# Designing a minibinder against 2-aminomuconate deaminase

A helical glutamate stands out at this site on a Burkholderiaceae 2-aminomuconate deaminase: it carries a negative charge right beside a patch of hydrophobic side chains. A 70-residue minibinder has to accommodate both. All structures and outcomes here are computer predictions, untested by experiment.

Target: MDTSDALPAGGHYNKWRVVGDLMFFAGQVPRDDDRKILGETLEEQTVATIRNVQKVLQSAGCDLKDLVQIRAYLADPSDFSRFNSVYAEVMGEIRPPRTMISCQLNGVLVEIDGVAAKPSV

Starting binder: SIIEEGDRLLKNNVPKSTAKAFVKRGKKIVARLKEELKKSKENYEEKLELKYDLTEKIVTLQFKYEIPSN

Folding the sequences together gives this model.
């Protein structure tokens, strides 16, 4: 299995798996390799989470531009507007279909999982 | 304003050192705003909004220019 700069798995699961041309990645959170939370604010944690998504994508030869679906999980529904603002600034023209819900998370404000399509060679 | 300055740095391509200088100065302002918000209700909503907006510019610039978090 690929062991790139992406965070190690926090339990019994693969960080990502490929089926055909599709790469599925496990939920990314704003934590470092030691599972310490990166950032205090929603904005800080969102960028940290997107960076971790980018790292897991790159470990499979993909990047943010290759995303075909994402799901965002927010601990606090009142954070939607602030999440959307910083997400839009970071992602720019990258606009994959997105589902967003609010649910209780393990000590973090945001989590993101999704699917990418591997680039053609 | 400092928000407008952040927007310009995000819109344009500037030297990484310029973006790093903004991030450093912005973090000092955010730290000051955090302390002020703890101590007083004076201009609370305005200060809170500025703290959120400035934090957004800081972290987005850190992402764009690959500036490490501290």
């Amino acid at each position: 299995m690929d062991t790139s700069d992406a965070l190690p798995a926090g339990g019994h699961y693969n960080k990502w798996r490929v089926v055909g041309d599709l790469m599925f990645f496990a939920g990314q959170v704003p934590r470092d390799d030691d599972r310490k939370i990166l950032g205090e604010t929603l904005e800080e944690q969102t960028v940290a989470t997107i960076r971790n998504v980018q790292k897991v994508l790159q470990s499979a030869g993909c990047d943010l531009k290759d995303l075909v679906q994402i799901r965002a999980y927010l601990a606090d529904p009142s954070d939607f507007s602030r999440f959307n603002s910083v997400y839009a600034e970071v992602m720019g023209e990258i606009r994959p279909p997105r589902t967003m819900i609010s649910c209780q998370l393990n000590g973090v404000l945001v989590e993101i999982d999704g699917v990418a399509a591997k680039p053609s060679v | 304003s400092i928000i407008e300055e952040g927007d310009r740095l995000l819109k344009n391509n500037v030297p990484k050192s310029t973006a790093k200088a903004f991030v450093k100065r912005g973090k000092k302002i955010v730290a000051r705003l955090k302390e002020e918000l703890k101590k007083s209700k004076e201009n609370y909503e305005e200060k809170l909004e500025l703290k959120y907006d400035l934090t957004e510019k800081i972290v987005t610039l850190q992402f764009k220019y690959e500036i490490p978090s501290n």

That glutamate is the target's Glu89. The binder's third helix supplies most of the starting interface, with Glu56, Lys57 and Thr60 gathered around Glu89 and Phe63 resting on the hydrophobic patch. Each variant is built on the best design so far, called the working design. Mutations always refer to the binder.

## 1. Asp7Met + Val59Ser + Phe63Leu

Put simply, this combination is predicted to make the binder stick far less tightly. Val59 originally lies against the target's Glu43, Glu44 and Val47, and Phe63 covers its Val47, Ile50, Arg51 and Val90. The variant has no reliable placement. Shrinking both side chains plausibly costs hydrophobic contact, though Asp7, near the target's Glu89, changes too.

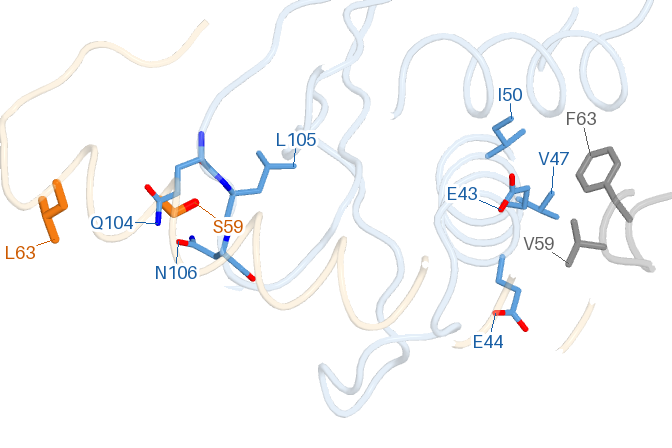
Phe63Leu and Val59Ser overlaid on the earlier pose near target Glu43, Glu44, Val47 and Ile50, with old side chains gray, new ones orange and target residues blue. Here and below, any dashes link polar atoms that lie close in one sampled model; the description keeps to bonds found in a majority of the models.

## 2. Tyr52Ser + Val59Tyr + Phe63His

With these mutations in place, modelled binding is much looser, and no convincing pose emerges. Serine has little of Tyr52's reach toward the target's Arg82, tyrosine may crowd the space Val59 fills, and histidine brings polarity to the hydrophobic patch. Any of these could be responsible.

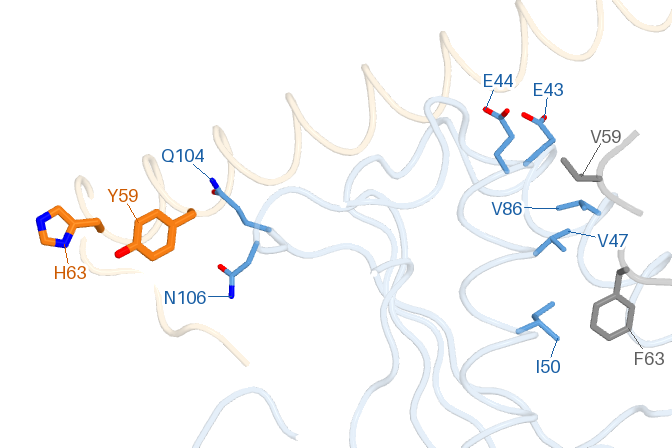
Phe63His and Val59Tyr overlaid on the earlier pose near target Glu43, Glu44, Val47 and Ile50.

## 3. Asp7Asn + Tyr52Lys + Thr60Leu

Against the target, this variant is predicted to perform far worse than the working design. Its position is unresolved. Lysine would put a positive charge near the target's Arg82, and leucine cannot make Thr60's hydrogen bond to Glu89, but the effects cannot be separated.

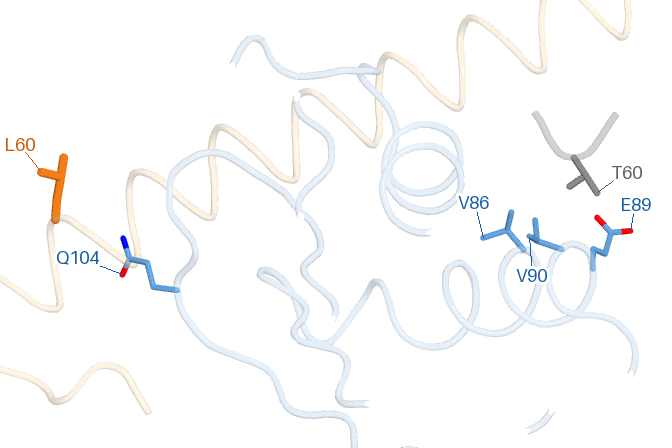
Thr60Leu overlaid on the earlier pose beside target Val86, Glu89 and Val90.

## 4. Tyr52Pro

In short, Tyr52Pro makes the predicted grip much weaker. Tyrosine leans on the target's Arg82, whereas the proline variant finds no dependable pose. Proline lacks the backbone NH that a helix uses for hydrogen bonding, so it probably distorts the main binding helix.

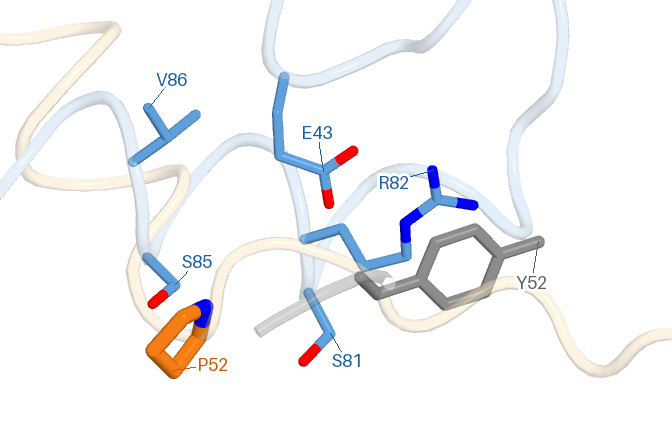
Tyr52Pro overlaid on the earlier pose near target Glu43, Arg82 and Ser85.

## 5. Glu56Arg

Once Glu56Arg is introduced, the binder is expected to bind far more tightly. Glu56 hydrogen-bonds to the target's Ser85 but holds a negative charge close to Glu89. Arginine gives up that hydrogen bond, keeps the packing against Ser85, Val86 and Glu89, and forms a salt bridge with Glu89. The binder's Thr60 also gains contact with the target's Val90.

Turning repulsion into attraction while preserving the packing is the likely explanation. This becomes the working design.

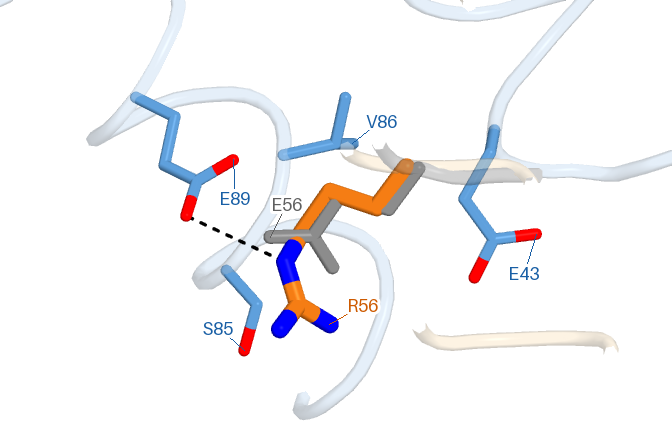
Glu56Arg beside target Ser85, Val86 and Glu89.

## 6. Lys39Thr + Glu45Lys + Thr60Val

This variant performs about on par with the working design in the predictions. Binder positions 39 and 45 have no lasting target contact before or after. Val60 still touches the target's Glu89 but loses threonine's hydrogen bond to it and the contact with Val90, apparently at little net cost. The mutations are not kept.

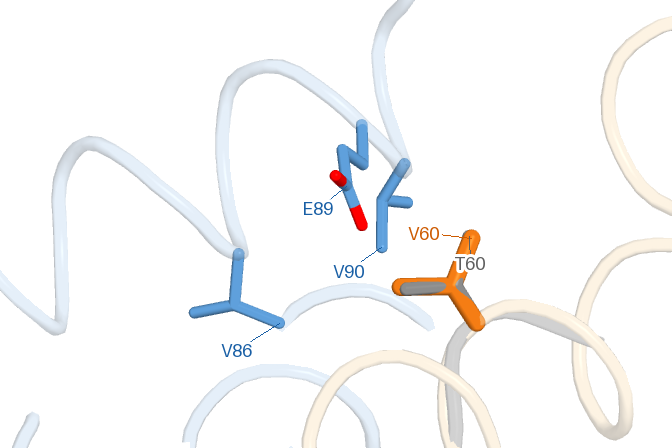
Thr60Val beside target Val86, Glu89 and Val90.

## 7. Arg8Leu

Put simply, Arg8Leu lowers the predicted affinity. Neither side chain at this spot on the binder's first helix touches the target consistently, so the contacts do not explain the loss. Arg8 stays.

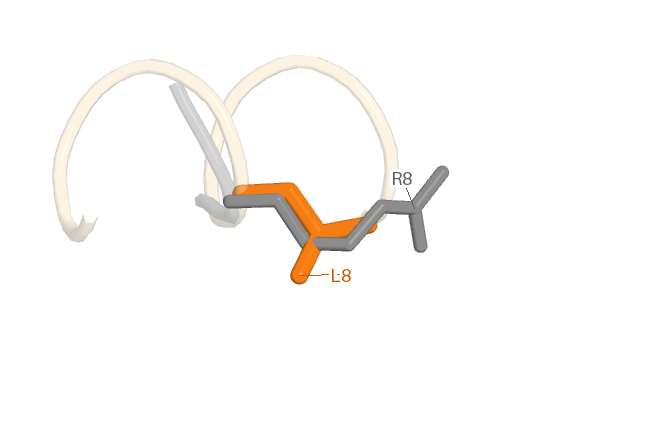
Arg8Leu, with no target residue close enough to draw.

## 8. Lys57Arg + Val59Ile + Glu66Leu

With this set, the binder is predicted to hold much more loosely. Beforehand, Lys57 forms a salt bridge with the target's Glu89, Val59 fits against Val47 and its neighbours, and Glu66 grazes Arg51. Afterwards no pose can be trusted. The changes at 57 and 59 look conservative, but their extra bulk may be hard to accommodate.

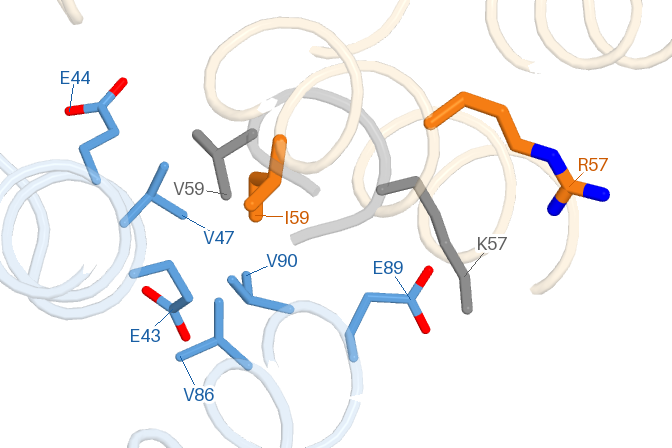
Val59Ile and Lys57Arg near target Glu43, Glu44, Val47 and Glu89.

## 9. Thr60Val

Against the target, Thr60Val alone is computed to do about as well as the working design. As in variant 6, contact with the target's Glu89 survives, while the hydrogen bond and the Val90 contact go. Valine has nearly threonine's shape, suggesting that fit matters more here than the hydroxyl. Thr60 remains for now.

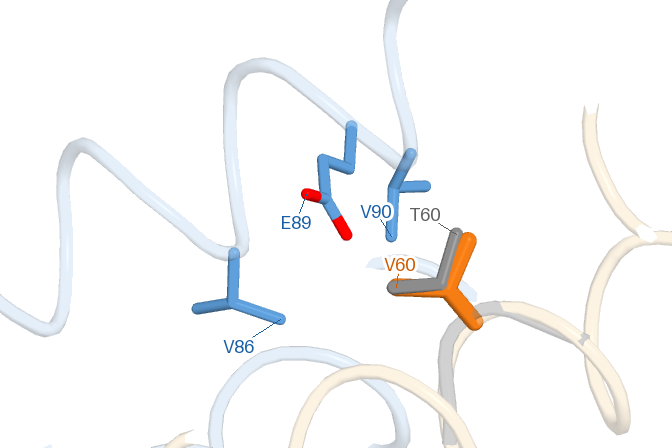
Thr60Val next to target Val86, Glu89 and Val90.

## 10. Thr55Ile + Arg56Lys + Glu66Leu

In plain terms, these mutations greatly weaken predicted binding. The binder sits differently: Lys56 meets the target's Glu44 instead of bridging to Glu89, and position 55 moves from brushing Thr41 and Glu43 to resting on Val90. Leu66 loses the faint contact with Arg51. A positive charge at 56 evidently does not guarantee the original arrangement.

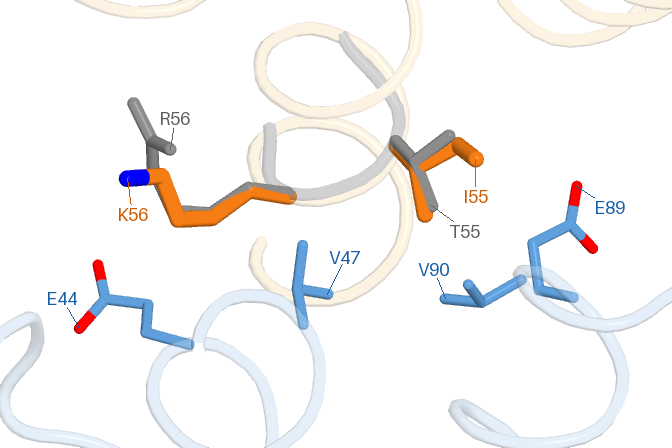
Arg56Lys and Thr55Ile near target Glu44, Val47, Glu89 and Val90, with the old binder overlaid on the variant's pose.

## 11. Asp7Ile + Arg56Gln + Val59Pro

Once these mutations are made, expected binding is far looser, with no credible placement. Glutamine cannot replace Arg56's salt bridge to the target's Glu89, and proline at 59 threatens both the helix and its packing against Val47. Either could outweigh any benefit from removing Asp7's charge.

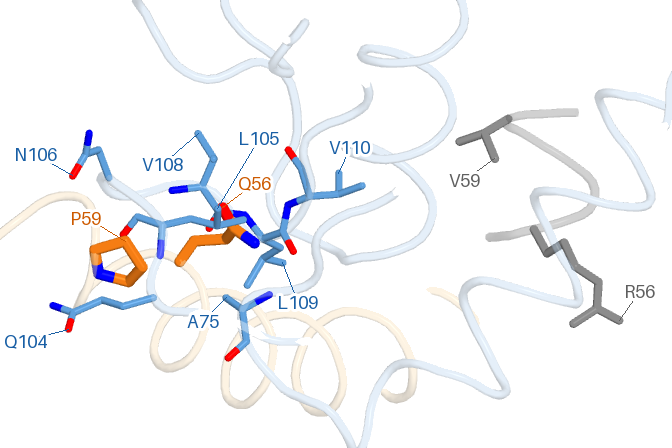
Arg56Gln and Val59Pro overlaid on the earlier pose, with target Gln104, Leu105 and Asn106 among the residues drawn.

## 12. Leu54Ala

The Leu54Ala variant is predicted to fall far short of the working design. Leu54 has no persistent target contact, yet the alanine version has no well-defined pose. The interface offers no explanation; perhaps leucine supports the binder's own fold and holds the third helix in place.

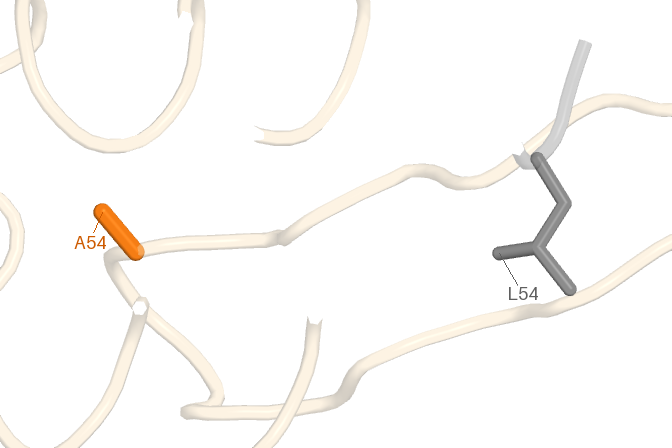
Leu54Ala overlaid on the earlier pose, with no target residue near enough to draw.

## 13. Asp7Asn + Arg56Asn + Glu66Trp

Put simply, this trio makes the modelled binder stick much less tightly. No reliable pose remains. Short, neutral asparagine cannot reproduce Arg56's pairing with the target's Glu89, a likely contributor, although the bulky tryptophan near Arg51 and the change at 7 may also matter.

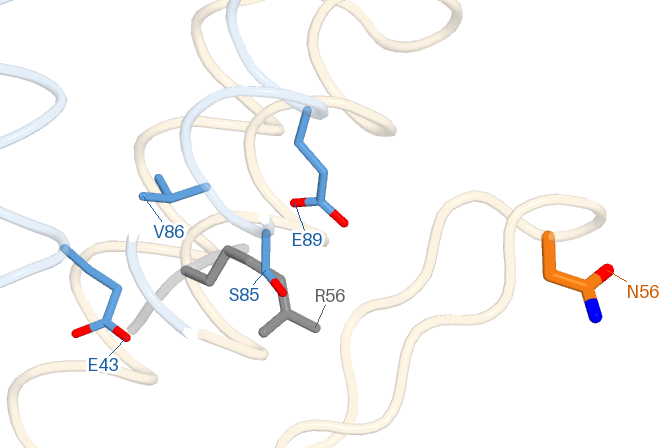
Arg56Asn overlaid on the earlier pose near target Ser85, Val86 and Glu89.

## 14. Lys41Pro + Tyr52Asn + Thr60Val

With these in place, the binder is predicted to bind more tightly, and this becomes the working design. Asn52 stays against the target's Arg82 without tyrosine's hydrogen bond. Val60 loses the hydrogen bond to Glu89 but here touches both Glu89 and Val90. Binder position 41 lies in a loop and has no regular target contact either way.

The contacts do not account for the gain. Proline might stiffen the loop, and Thr60Val alone changes little, but no single mutation can be credited.

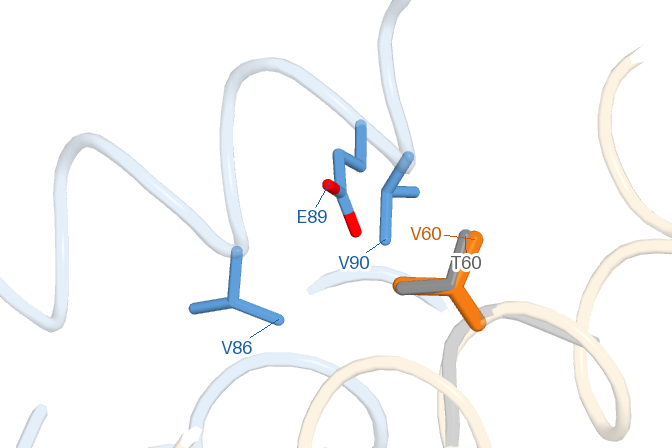
Thr60Val facing target Val86, Glu89 and Val90.

## 15. Lys39Thr + Asn52Tyr + Leu54Ala

Against the target, this variant is computed to fare far worse than the working design. Its placement is uncertain, so it is unclear whether Tyr52 takes over Asn52's contact with the target's Arg82. Leu54Ala is the leading suspect, since it does similar damage alone, while Thr39 and Tyr52 both occur in designs that dock well.

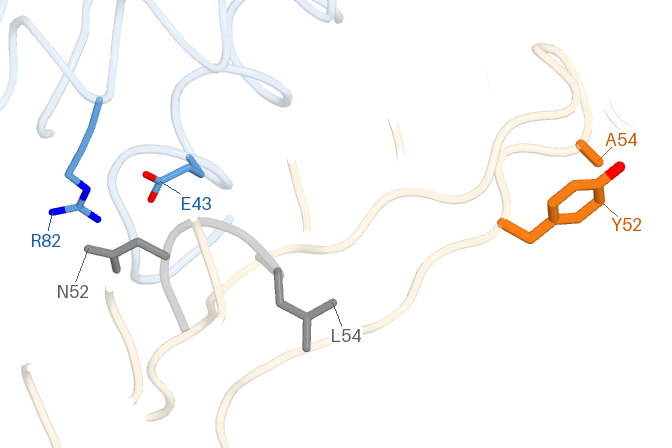
Asn52Tyr and Leu54Ala overlaid on the earlier pose, with target Glu43 and Arg82.

## 16. Arg56Lys + Lys57Arg + Val59Leu

In short, these swaps sharply reduce predicted affinity. Lys56 keeps a salt bridge to the target's Glu89 and hydrogen-bonds to Ser85, but lacks arginine's broader packing. Arg57 loses the bridge that lysine made, and Leu59 touches Glu43 and Glu44 but misses Val47. The binder's Lys34 also loses its salt bridge to the target's Glu40, and Asp7 no longer sits near Glu89. Charge is conserved throughout, which points to shape as the problem.

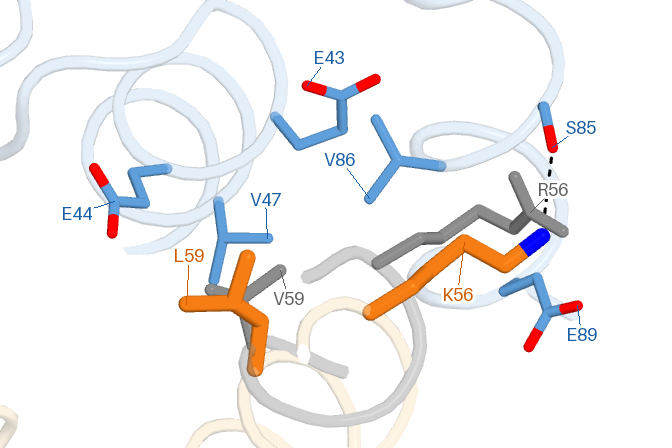
Arg56Lys and Val59Leu near target Glu43, Glu44, Val47, Ser85 and Glu89.

## 17. Lys20Glu + Lys51Phe + Asn52Tyr

Once these mutations are added, modelled binding stays about the same. Phe51 rests on the target's Thr41, which lysine only skims, and Tyr52 reaches Glu43 as well as Arg82. Binder position 20 stays clear of the target. Extra contact in this region brings no evident net benefit, and the working design is unchanged.

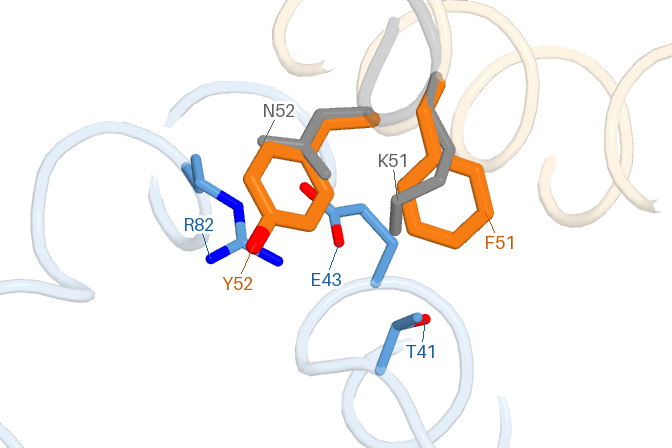
Asn52Tyr and Lys51Phe near target Thr41, Glu43 and Arg82.

## 18. Arg56Ile

The Arg56Ile variant is predicted to perform far below the working design and has no trustworthy pose. Isoleucine cannot form a salt bridge with the target's Glu89, and its short, branched shape probably cannot span Ser85, Val86 and Glu89 as arginine does. This single change suggests that hydrophobicity alone is not enough here.

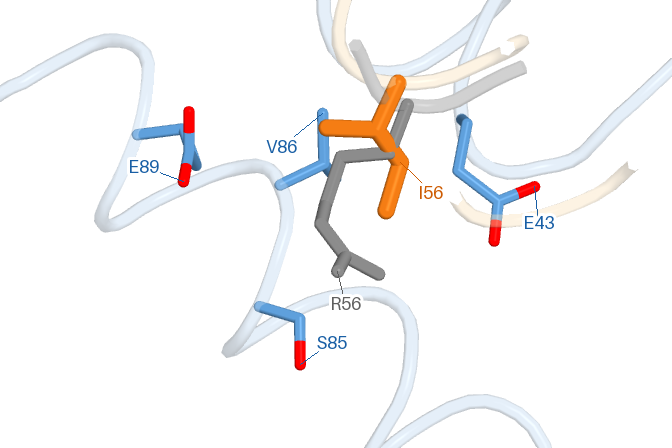
Arg56Ile overlaid on the earlier pose near target Ser85, Val86 and Glu89.

## What this target wants from a binder

The best design overall is variant 14, carrying Lys41Pro + Tyr52Asn + Glu56Arg + Thr60Val. Its interface is modelled with confidence, and its predicted binding is far better than the starting binder's.

Final binder: SIIEEGDRLLKNNVPKSTAKAFVKRGKKIVARLKEELKKSPENYEEKLELKNDLTRKIVVLQFKYEIPSN

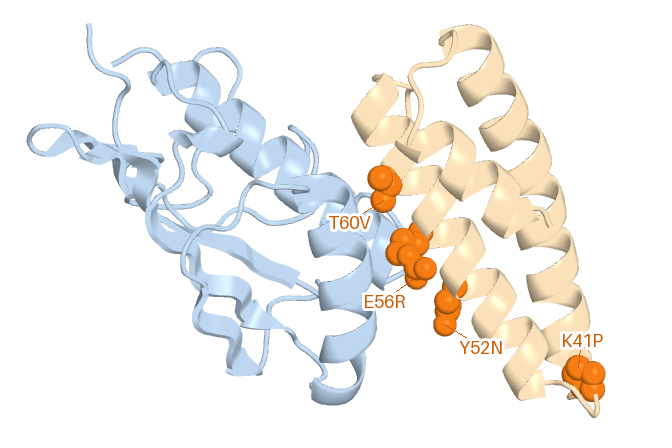
The whole final complex, with the target pale blue, the binder pale orange and side chains that differ from the start as orange spheres.

The predictions favor a helix that presents Arg56 and Lys57 to the target's Glu89, with the arginine also lying along Ser85 and Val86. They favor keeping compact Val59 against the target's Val47 and aromatic Phe63 over its Val47, Ile50, Arg51 and Val90, although replacements at 57, 59 and 63 appear only in combinations. The binder's Lys34 adds a salt bridge to the target's Glu40.

Position 60 accepts a small branched residue, threonine or valine, and position 52 accepts asparagine or tyrosine beside the target's Arg82. The predictions argue against glutamate or isoleucine at 56, proline within the binding helix, and assuming that similar side chains are interchangeable. They also favor retaining the binder's Leu54 and Arg8, even though neither has a steady contact with the target.